Target, the UPF0225 protein YchJ from Salmonella choleraesuis: MSQPCPCGSADEYSLCCGRIVSGERVAPDPSHLMRSRYCAFVMKDADYLIKSWHPTCNAAAFRDDIIAGFANTRWLGLTIFEHTWSEAENTGYVSFIARFSEQGKTGAIIERSRFIKENGQWYYIDGTRPQLGRNDPCPCGSGKKFKKCCGQ

Starting design, an 83-residue minibinder: RSLSLVLRVEPGRLTARATRDGREATATYDQPQPITGARIRLRRTPDGLTELDPDDGYVSMAYIVIARGIAFRLFDLLEERAR

Predicted complex (target, then binder):
């Protein structure tokens, strides 16, 4: 029995993100690409991160730095809370929370990632801080306000 | 006797400078996109890396991994030279 996909789907990794990471399946939208990249962070797969990064970002120049930068981060889960994209403009955005633990302390990365589509493939470009109100429910599903949960 | 790193992110270029006791190691990378307007200062402590005086810009998840990797590699170089 294989492991659940780290991306948070109900599917097994080998039937989910594993097909995208291996190249068997092309990510059909930015959300699937983001989930596959999250799995690559979990599994410390620098080459997949570079492959899925748009070539103009020159991520290949940082291969050794990416490998060193994985460190001992333990990823605790991914929550995607916005996904918008346009085939006509070949542009897409995914907003997510990625929770982690380092040295026994927990934290969260909150990002709105930008993607573009070229030659039938989605690529990661960059990220910014998503727009979340302080009093909005936290997207992680805790039931707390954002400011008092992942926005600390 | 601390190790520190300053990363400067500019359009088209990322520079890194790690220092210890007047010695330094540097790296410069061509980066025609998308880490914008951020400067990150890191200090190595027994507990790991501590961010100092961060720029008010945002650095994405993927680029933070790069920044940490640069820091570890330059700090290791400086520690080797101090032996």
């Amino acid at each position: 029995m294989s492991q659940p996909c780290p991306c948070g789907s109900a599917d097994e990794y080998s039937l989910c993100c594993g097909r995208i990471v291996s190249g068997e399946r092309v990510a059909p939208d930015p959300s699937h690409l983001m989930r596959s990249r999250y799995c690559a962070f979990v599994m410390k797969d620098a080459d997949y991160l570079i492959k899925s990064w748009h070539p103009t970002c020159n991520a290949a120049a940082f291969r050794d730095d990416i490998i060193a930068g994985f460190a001992n981060t333990r990823w605790l889960g991914l929550t995607i809370f916005e996904h918008t994209w346009s085939e006509a403009e070949n542009t897409g955005y995914v907003s997510f929370i990625a929770r982690f633990s380092e040295q026994g302390k927990t934290g969260a990365i909150i990002e709105r990632s930008r993607f573009i589509k070229e030659n039938g493939q989605w690529y990661y470009i960059d990220g910014t801080r998503p727009q979340l109100g302080r009093n909005d429910p936290c997207p992680c599903g805790s039931g707390k306000k954002f400011k008092k949960c992942c926005g600390q | 006797r601390s190790l520190s790193l300053v990363l400067r992110v500019e359009p088209g270029r990322l520079t890194a400078r790690a220092t210890r006791d007047g010695r330094e190691a540097t790296a410069t990378y061509d980066q025609p996109q998308p880490i914008t307007g951020a400067r990150i200062r890191l200090r190595r402590t027994p507990d790991g890396l501590t961010e100092l005086d961060p720029d008010d810009g945002y650095v994405s998840m993927a680029y933070i991994v790069i920044a940490r990797g640069i820091a570890f590699r330059l700090f290791d170089l400086l520690e080797e030279r101090a032996r």

The site on YchJ was largely aromatic, lined by Phe41, Trp53, Phe62, Phe70, Trp75, Phe96 and Tyr124, with acidic groups supplied by Asp65, Glu102 and Glu111. The binder laid a helix across it, presenting Met61, Ala62, Tyr63, Val65 and Ile66 to the nonpolar surface. Further along that helix, binder Arg68 and Arg73 formed salt bridges with target Glu102 and Asp65, respectively. Binder residues 29 to 33 and the loop residue Tyr58 added flanking contacts.

All structures and binding outcomes described here were computed, and confirming them would take experiments. Each mutant was built from, and compared with, the best design up to that point, called the incumbent.

## Mutant 1: A62F

A62F left the modelled interaction about as strong as before and was not kept. In the binder helix, alanine had rested against target Trp53 and Tyr124. Phenylalanine retained Trp53 and reached target Cys57, Ala59 and Phe62, while its backbone hydrogen-bonded to Tyr124. Binder Ser60 lost its own bond to that tyrosine, so gains and losses may have cancelled.

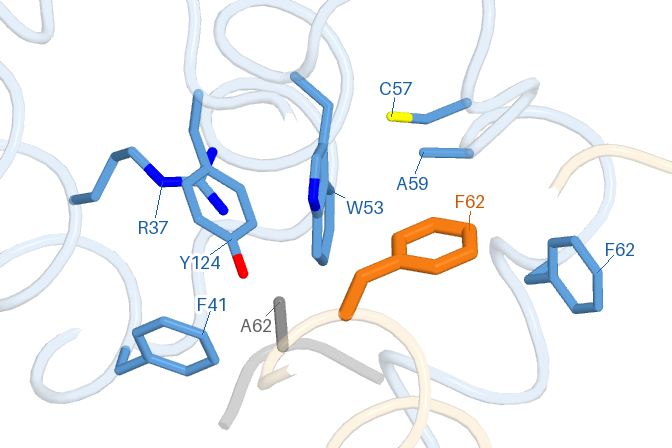
A62F, with the old side chain in gray, the new one in orange and target residues including Trp53, Phe62 and Tyr124 in blue. Each close-up shows one of several predicted models, with close polar atoms joined by dashes; a bond that most other predictions lack is treated as absent in the text.

## Mutant 2: D47V/G69Y

The D47V/G69Y mutant scored below the incumbent. Binder loop residue 47 exchanged a backbone hydrogen bond to target Gln103 for packing on Lys105. In the binder helix, Gly69 had only grazed the target, whereas tyrosine pressed against target Phe41, Asp65, Ile66 and Gly69, and the binder shifted. The ring may have displaced the helix, but the effects of the two substitutions could not be separated.

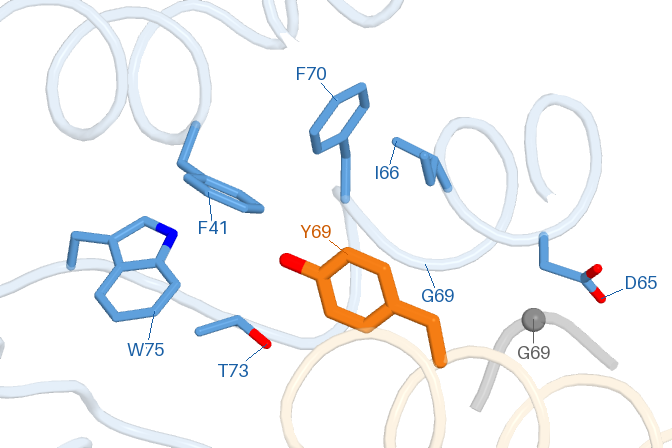
G69Y among target residues including Phe41, Asp65, Ile66 and Gly69.

## Mutant 3: P34H

With P34H, the score was essentially unchanged. Pro34, in a binder loop, had no persistent target contact, and histidine merely brushed target Arg114 and Asp126. Neighbouring binder Gln33 gained hydrogen bonds, but binder Tyr29 lost its bond to target Asp65, suggesting an even trade.

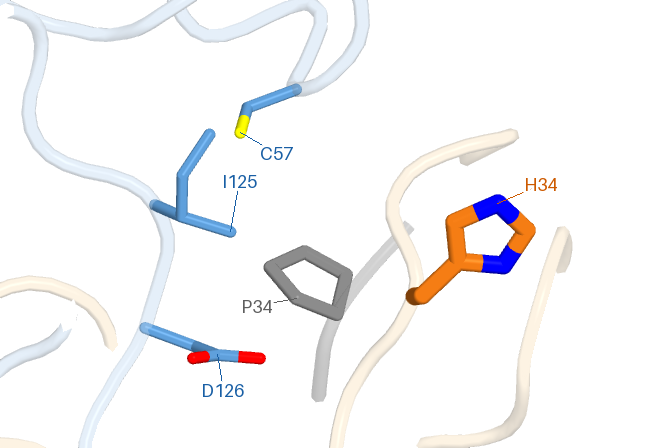
P34H beside target Cys57, Ile125 and Asp126.

## Mutant 4: P34S

P34S made the design neither more nor less likely to bind, by the model. Serine came just within reach of target Trp53, Cys57 and Ile125, and binder Gln31 gained contacts with target Asn58. A small polar group so lightly engaged probably offered little over proline, which stayed.

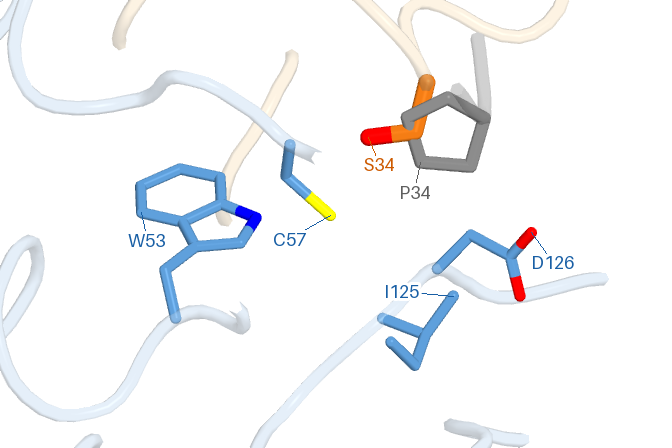
P34S with target Trp53, Cys57, Ile125 and Asp126.

## Mutant 5: P34Y

P34Y was inferior by the score. Unlike proline, tyrosine lay against target Thr56, Cys57 and Ile125. However, binder Ile66 lost its packing on target Trp53, and binder Tyr29 its hydrogen bond to target Asp65. Accommodating a large ring in this loop may have cost more valuable contacts elsewhere.

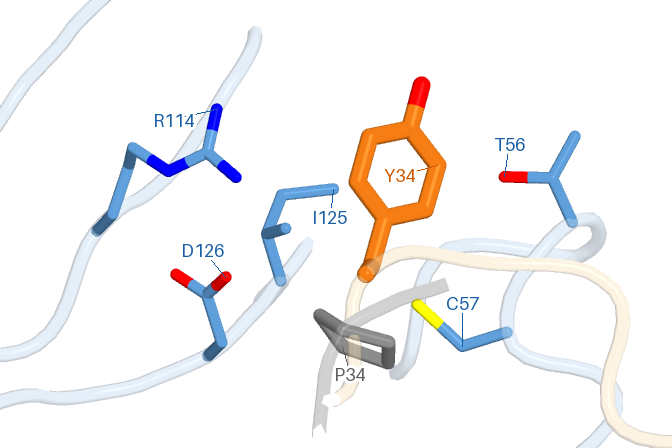
P34Y near target Thr56, Cys57 and Ile125.

## Mutant 6: G69H

G69H made the design far less likely to bind, by the model. The binder's glycine had skimmed target Asp65, Ala68 and Gly69. The mutant could not be placed reliably on the target, so its contacts were unknown. Glycine lets helices approach closely, and a plausible explanation was that histidine had no room.

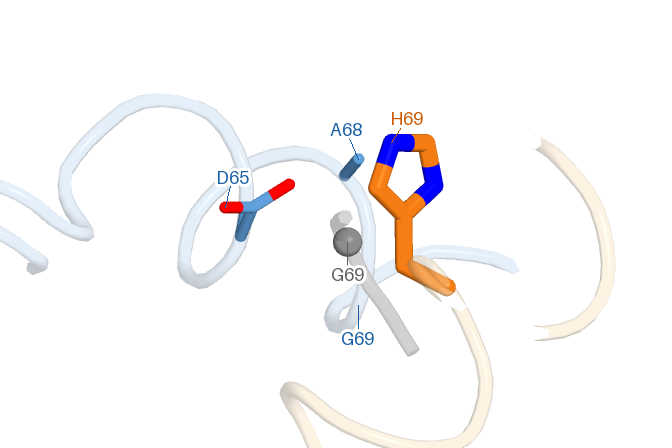
G69H with target Asp65, Ala68 and Gly69.

## Mutant 7: Y29F/R73Y

The modelled interaction got weaker with Y29F/R73Y. On a binder strand, Phe29 still packed against target Phe62 but lacked the hydroxyl that had bonded to target Asp65. In the helix, binder Arg73 had formed a salt bridge with the same aspartate, while Tyr73 found no lasting partner. Removing both polar partners of one carboxylate probably caused the decline, though neither substitution was tested alone.

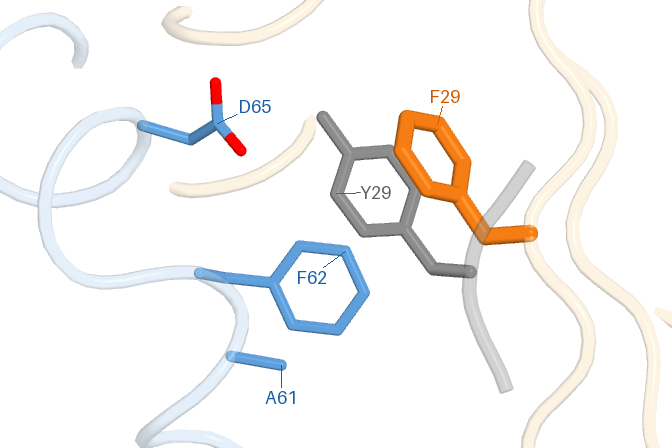
Y29F beside target Ala61, Phe62 and Asp65.

## Mutant 8: A62D

A62D scored slightly above the starting design and became the incumbent. Aspartate preserved alanine's packing on target Trp53 and Tyr124 and added a salt bridge to target Arg37. That countercharge probably made an acid acceptable among aromatic rings. Binder Ser60 and Tyr63 lost hydrogen bonds to target Tyr124 and Trp53, respectively, which may have limited the gain.

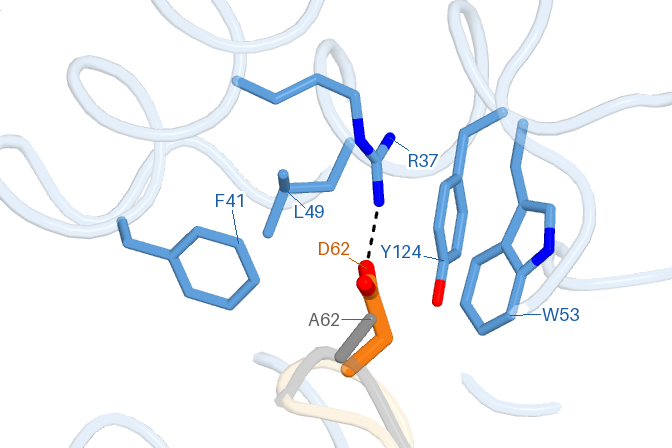
A62D among target Arg37, Phe41, Trp53 and Tyr124.

## Mutant 9: I70Y

By the score, I70Y was slightly inferior to the A62D incumbent. Ile70 in the binder helix had packed against target Asp65, which the larger tyrosine hardly touched. Binder Ser60 regained its hydrogen bond to target Tyr124, but the compact aliphatic side chain apparently fitted this spot a little better than a ring.

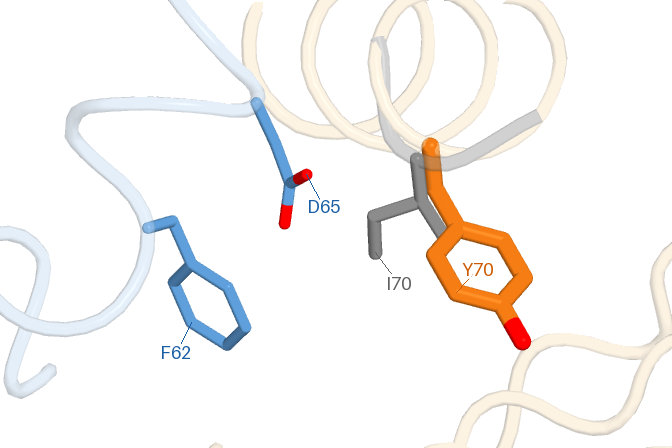
I70Y next to target Phe62 and Asp65.

## Mutant 10: Q33A/Y58I

Q33A/Y58I strengthened the modelled interaction, and both loop substitutions were carried forward with A62D. Binder Ala33 kept glutamine's contact with target Cys57 but not Thr56. Binder Tyr58 had hydrogen-bonded to target Ile110 and Glu111 and packed along Gly127 to Arg129, whereas isoleucine made no consistent contact.

Binder Val59 now packed on target Thr128 and Arg129, and binder Ser60 bonded to target Tyr124. The loop may have settled better without the ring, although the contacts did not clearly explain the gain or assign it to either substitution.

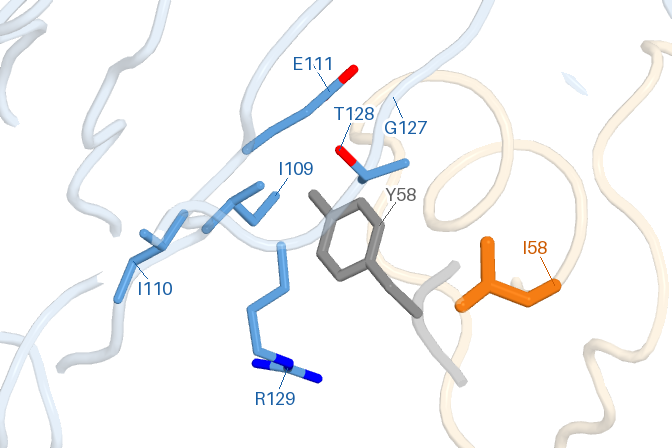
Y58I with target Ile109 to Glu111 and Gly127 to Arg129.

## Mutant 11: I35F/I58Y

I35F/I58Y scored about level with the incumbent and was set aside. Neither isoleucine nor phenylalanine at binder loop position 35 engaged the target steadily. The restored binder Tyr58 recovered its hydrogen bonds to target Ile110 and Glu111, while binder Val59 lost contact with target Thr128. Residues 58 and 59 seemed to compete for the same surface.

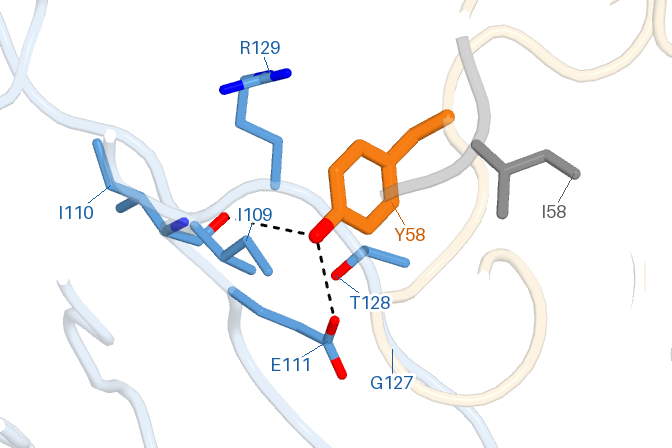
I58Y beside target Ile110, Glu111, Thr128 and Arg129.

## Mutant 12: F72Y

F72Y made no appreciable difference to the score. Either ring at this position of the binder helix rested on target Ala71, and the added hydroxyl formed no hydrogen bond to the target. With no partner it presumably had little to contribute, and phenylalanine was retained.

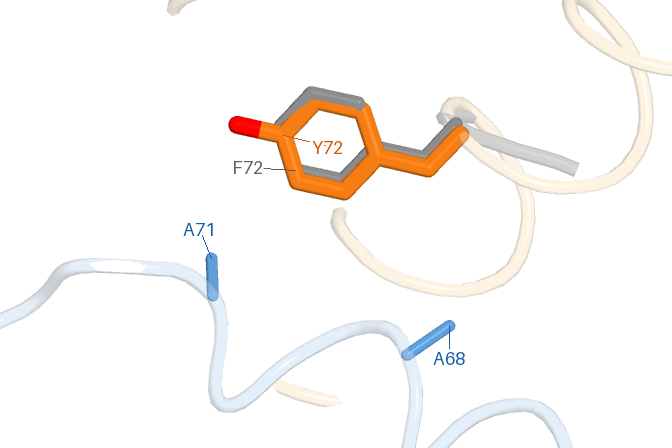
F72Y near target Ala68 and Ala71.

## Mutant 13: I58Y

On its own, I58Y scored below the incumbent. Where isoleucine had stood free of the target, tyrosine bonded to the backbone of target Ile110 and Glu111 and covered Gly127 to Arg129. Binder Val59 lost its packing on that stretch, and binder Asp30 its backbone bond to target Asn58. This reversion suggested that Y58I had contributed to the gain in mutant 10, perhaps through the contacts it allowed other residues.

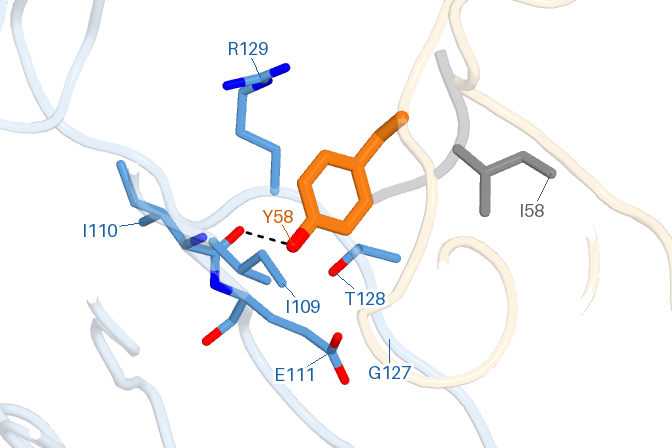
I58Y with target Ile110, Glu111 and Gly127 to Arg129.

## Mutant 14: G69T

The G69T mutant was far inferior by the score. In place of glycine's light contact with target Asp65, Ala68 and Gly69, there was no trustworthy bound arrangement to inspect. Threonine branches close to the backbone and is a modest helix former. Taken with the histidine and tyrosine mutants, the result pointed to a shortage of space.

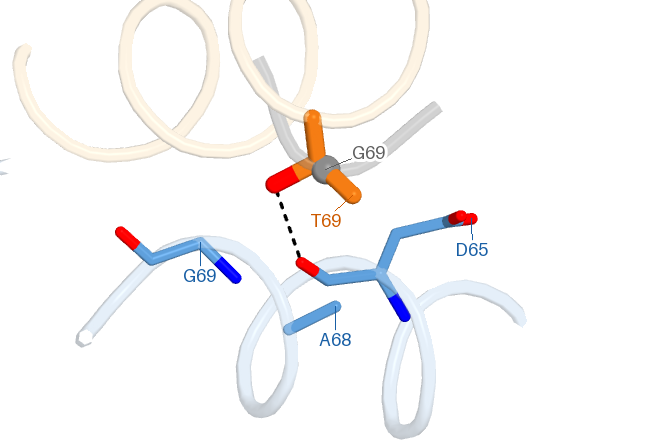
G69T with target Asp65, Ala68 and Gly69.

## Mutant 15: R68Y

R68Y made the design more likely to bind, by the model, and joined the incumbent's substitutions. Arg68 in the binder helix had a salt bridge to target Glu102 and a hydrogen bond to Thr73. Tyrosine held Glu102 through a hydrogen bond and packed against it and target Gly69 and Asn72. Binder Leu49 also gained packing and a backbone bond to that asparagine. A ring offering both a flat surface and a polar tip appeared to suit this patch better than a flexible cation.

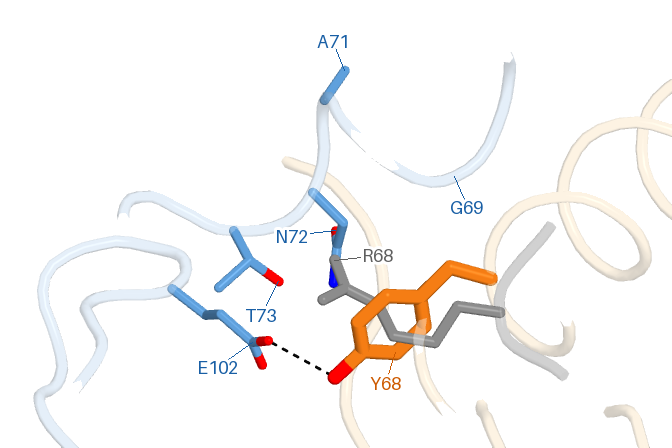
R68Y among target Gly69, Asn72, Thr73 and Glu102.

## Mutant 16: I58Y

In the incumbent carrying Tyr68, I58Y left the score about where it was, so isoleucine stayed. Tyrosine again made the bonds to target Ile110 and Glu111 that isoleucine lacked, while binder Val59 lost target Arg129 and binder Asp30 lost target Asn58. The contacts did not make clear why a similar exchange had been costly in mutant 13.

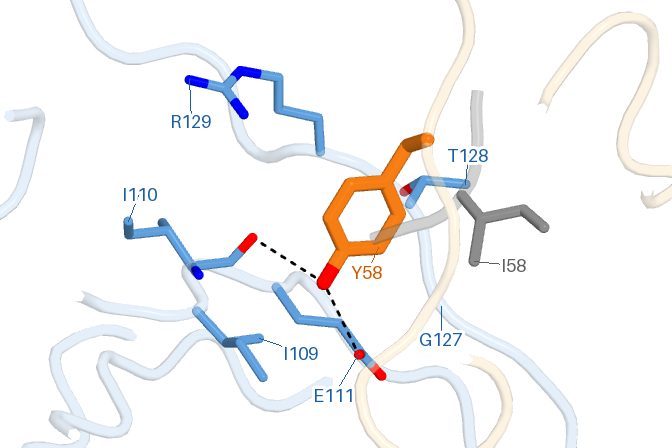
I58Y alongside target Ile109 to Glu111 and Gly127 to Arg129.

## Mutant 17: I66M

With I66M, the modelled interaction got much weaker. Ile66 of the binder helix had packed against target Trp53, Phe62 and Ile66. Methionine kept the latter two but lost the tryptophan, and binder Asp30 and Leu49 lost backbone bonds to the target. Since both side chains are hydrophobic and similar in size, isoleucine's branched, less flexible shape was probably what mattered.

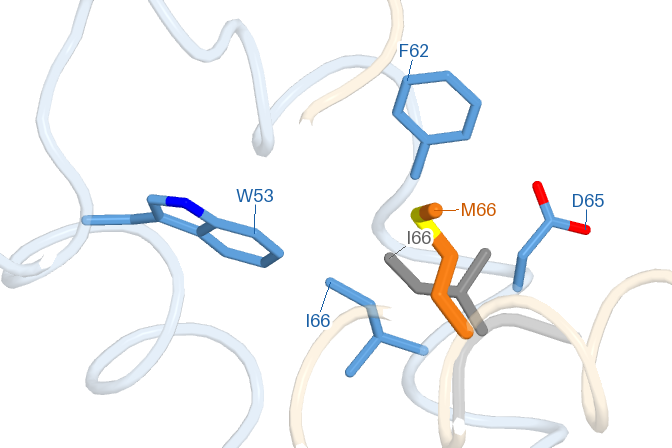
I66M with target Trp53, Phe62, Asp65 and Ile66.

## Mutant 18: D62A

The reversion D62A scored far below the incumbent. Binder Asp62 had paired with target Arg37 and packed on Phe41, Trp53 and Tyr124; alanine retained only Trp53. Binder Leu49 also lost its hold on target Asn72. The penalty was much larger than the slight original gain from A62D, suggesting that the interface had come to depend more on the aspartate as other substitutions accumulated.

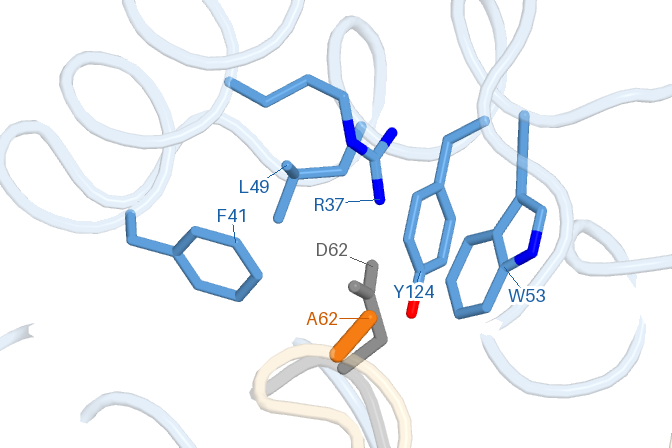
D62A among target Arg37, Phe41, Trp53 and Tyr124.

## The resulting design

The best design was mutant 15, carrying Q33A/Y58I/A62D/R68Y. It scored far above the starting design, and its interface was predicted with moderate confidence.

Final sequence: RSLSLVLRVEPGRLTARATRDGREATATYDQPAPITGARIRLRRTPDGLTELDPDDGIVSMDYIVIAYGIAFRLFDLLEERAR

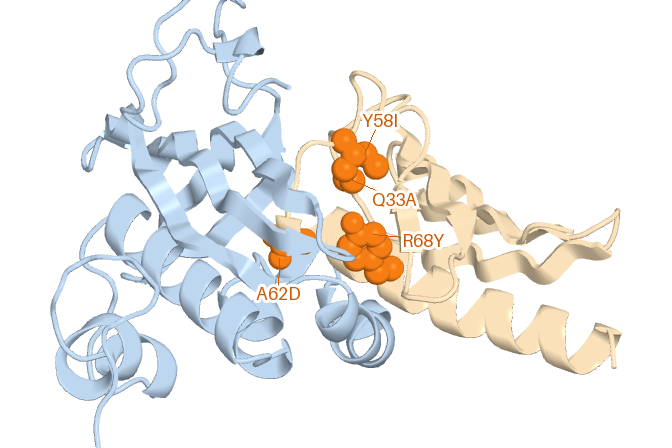
The whole final complex, with the target in pale blue, the binder in pale orange and the side chains that differ from the start as orange spheres.

The predictions favored a closely seated helix with nonpolar side chains against the aromatic surface of YchJ. Binder Met61 lay among target Tyr38, Phe41, Trp75 and Phe96, binder Tyr63 on target Trp53, and binder Val65 against target Phe41 and Phe70, although none of these three was varied. The clearest preferences in the binder were for aspartate at 62 opposite target Arg37, branched isoleucine at 66 against target Trp53, and glycine at 69.

Around this core, the model favored tyrosine at binder position 68, facing target Asn72 and Glu102, and keeping binder Tyr29 and Arg73 together as polar partners for target Asp65. Isoleucine matched or bettered tyrosine at binder position 58, depending on the background, and was slightly preferred at 70, while 72 accepted either phenylalanine or tyrosine. The predictions argued against adding a side chain at 69, placing methionine at 66, removing the acid at 62 or putting tyrosine at 34. Extra contacts from a larger residue often brought no predicted benefit when other binder residues lost theirs.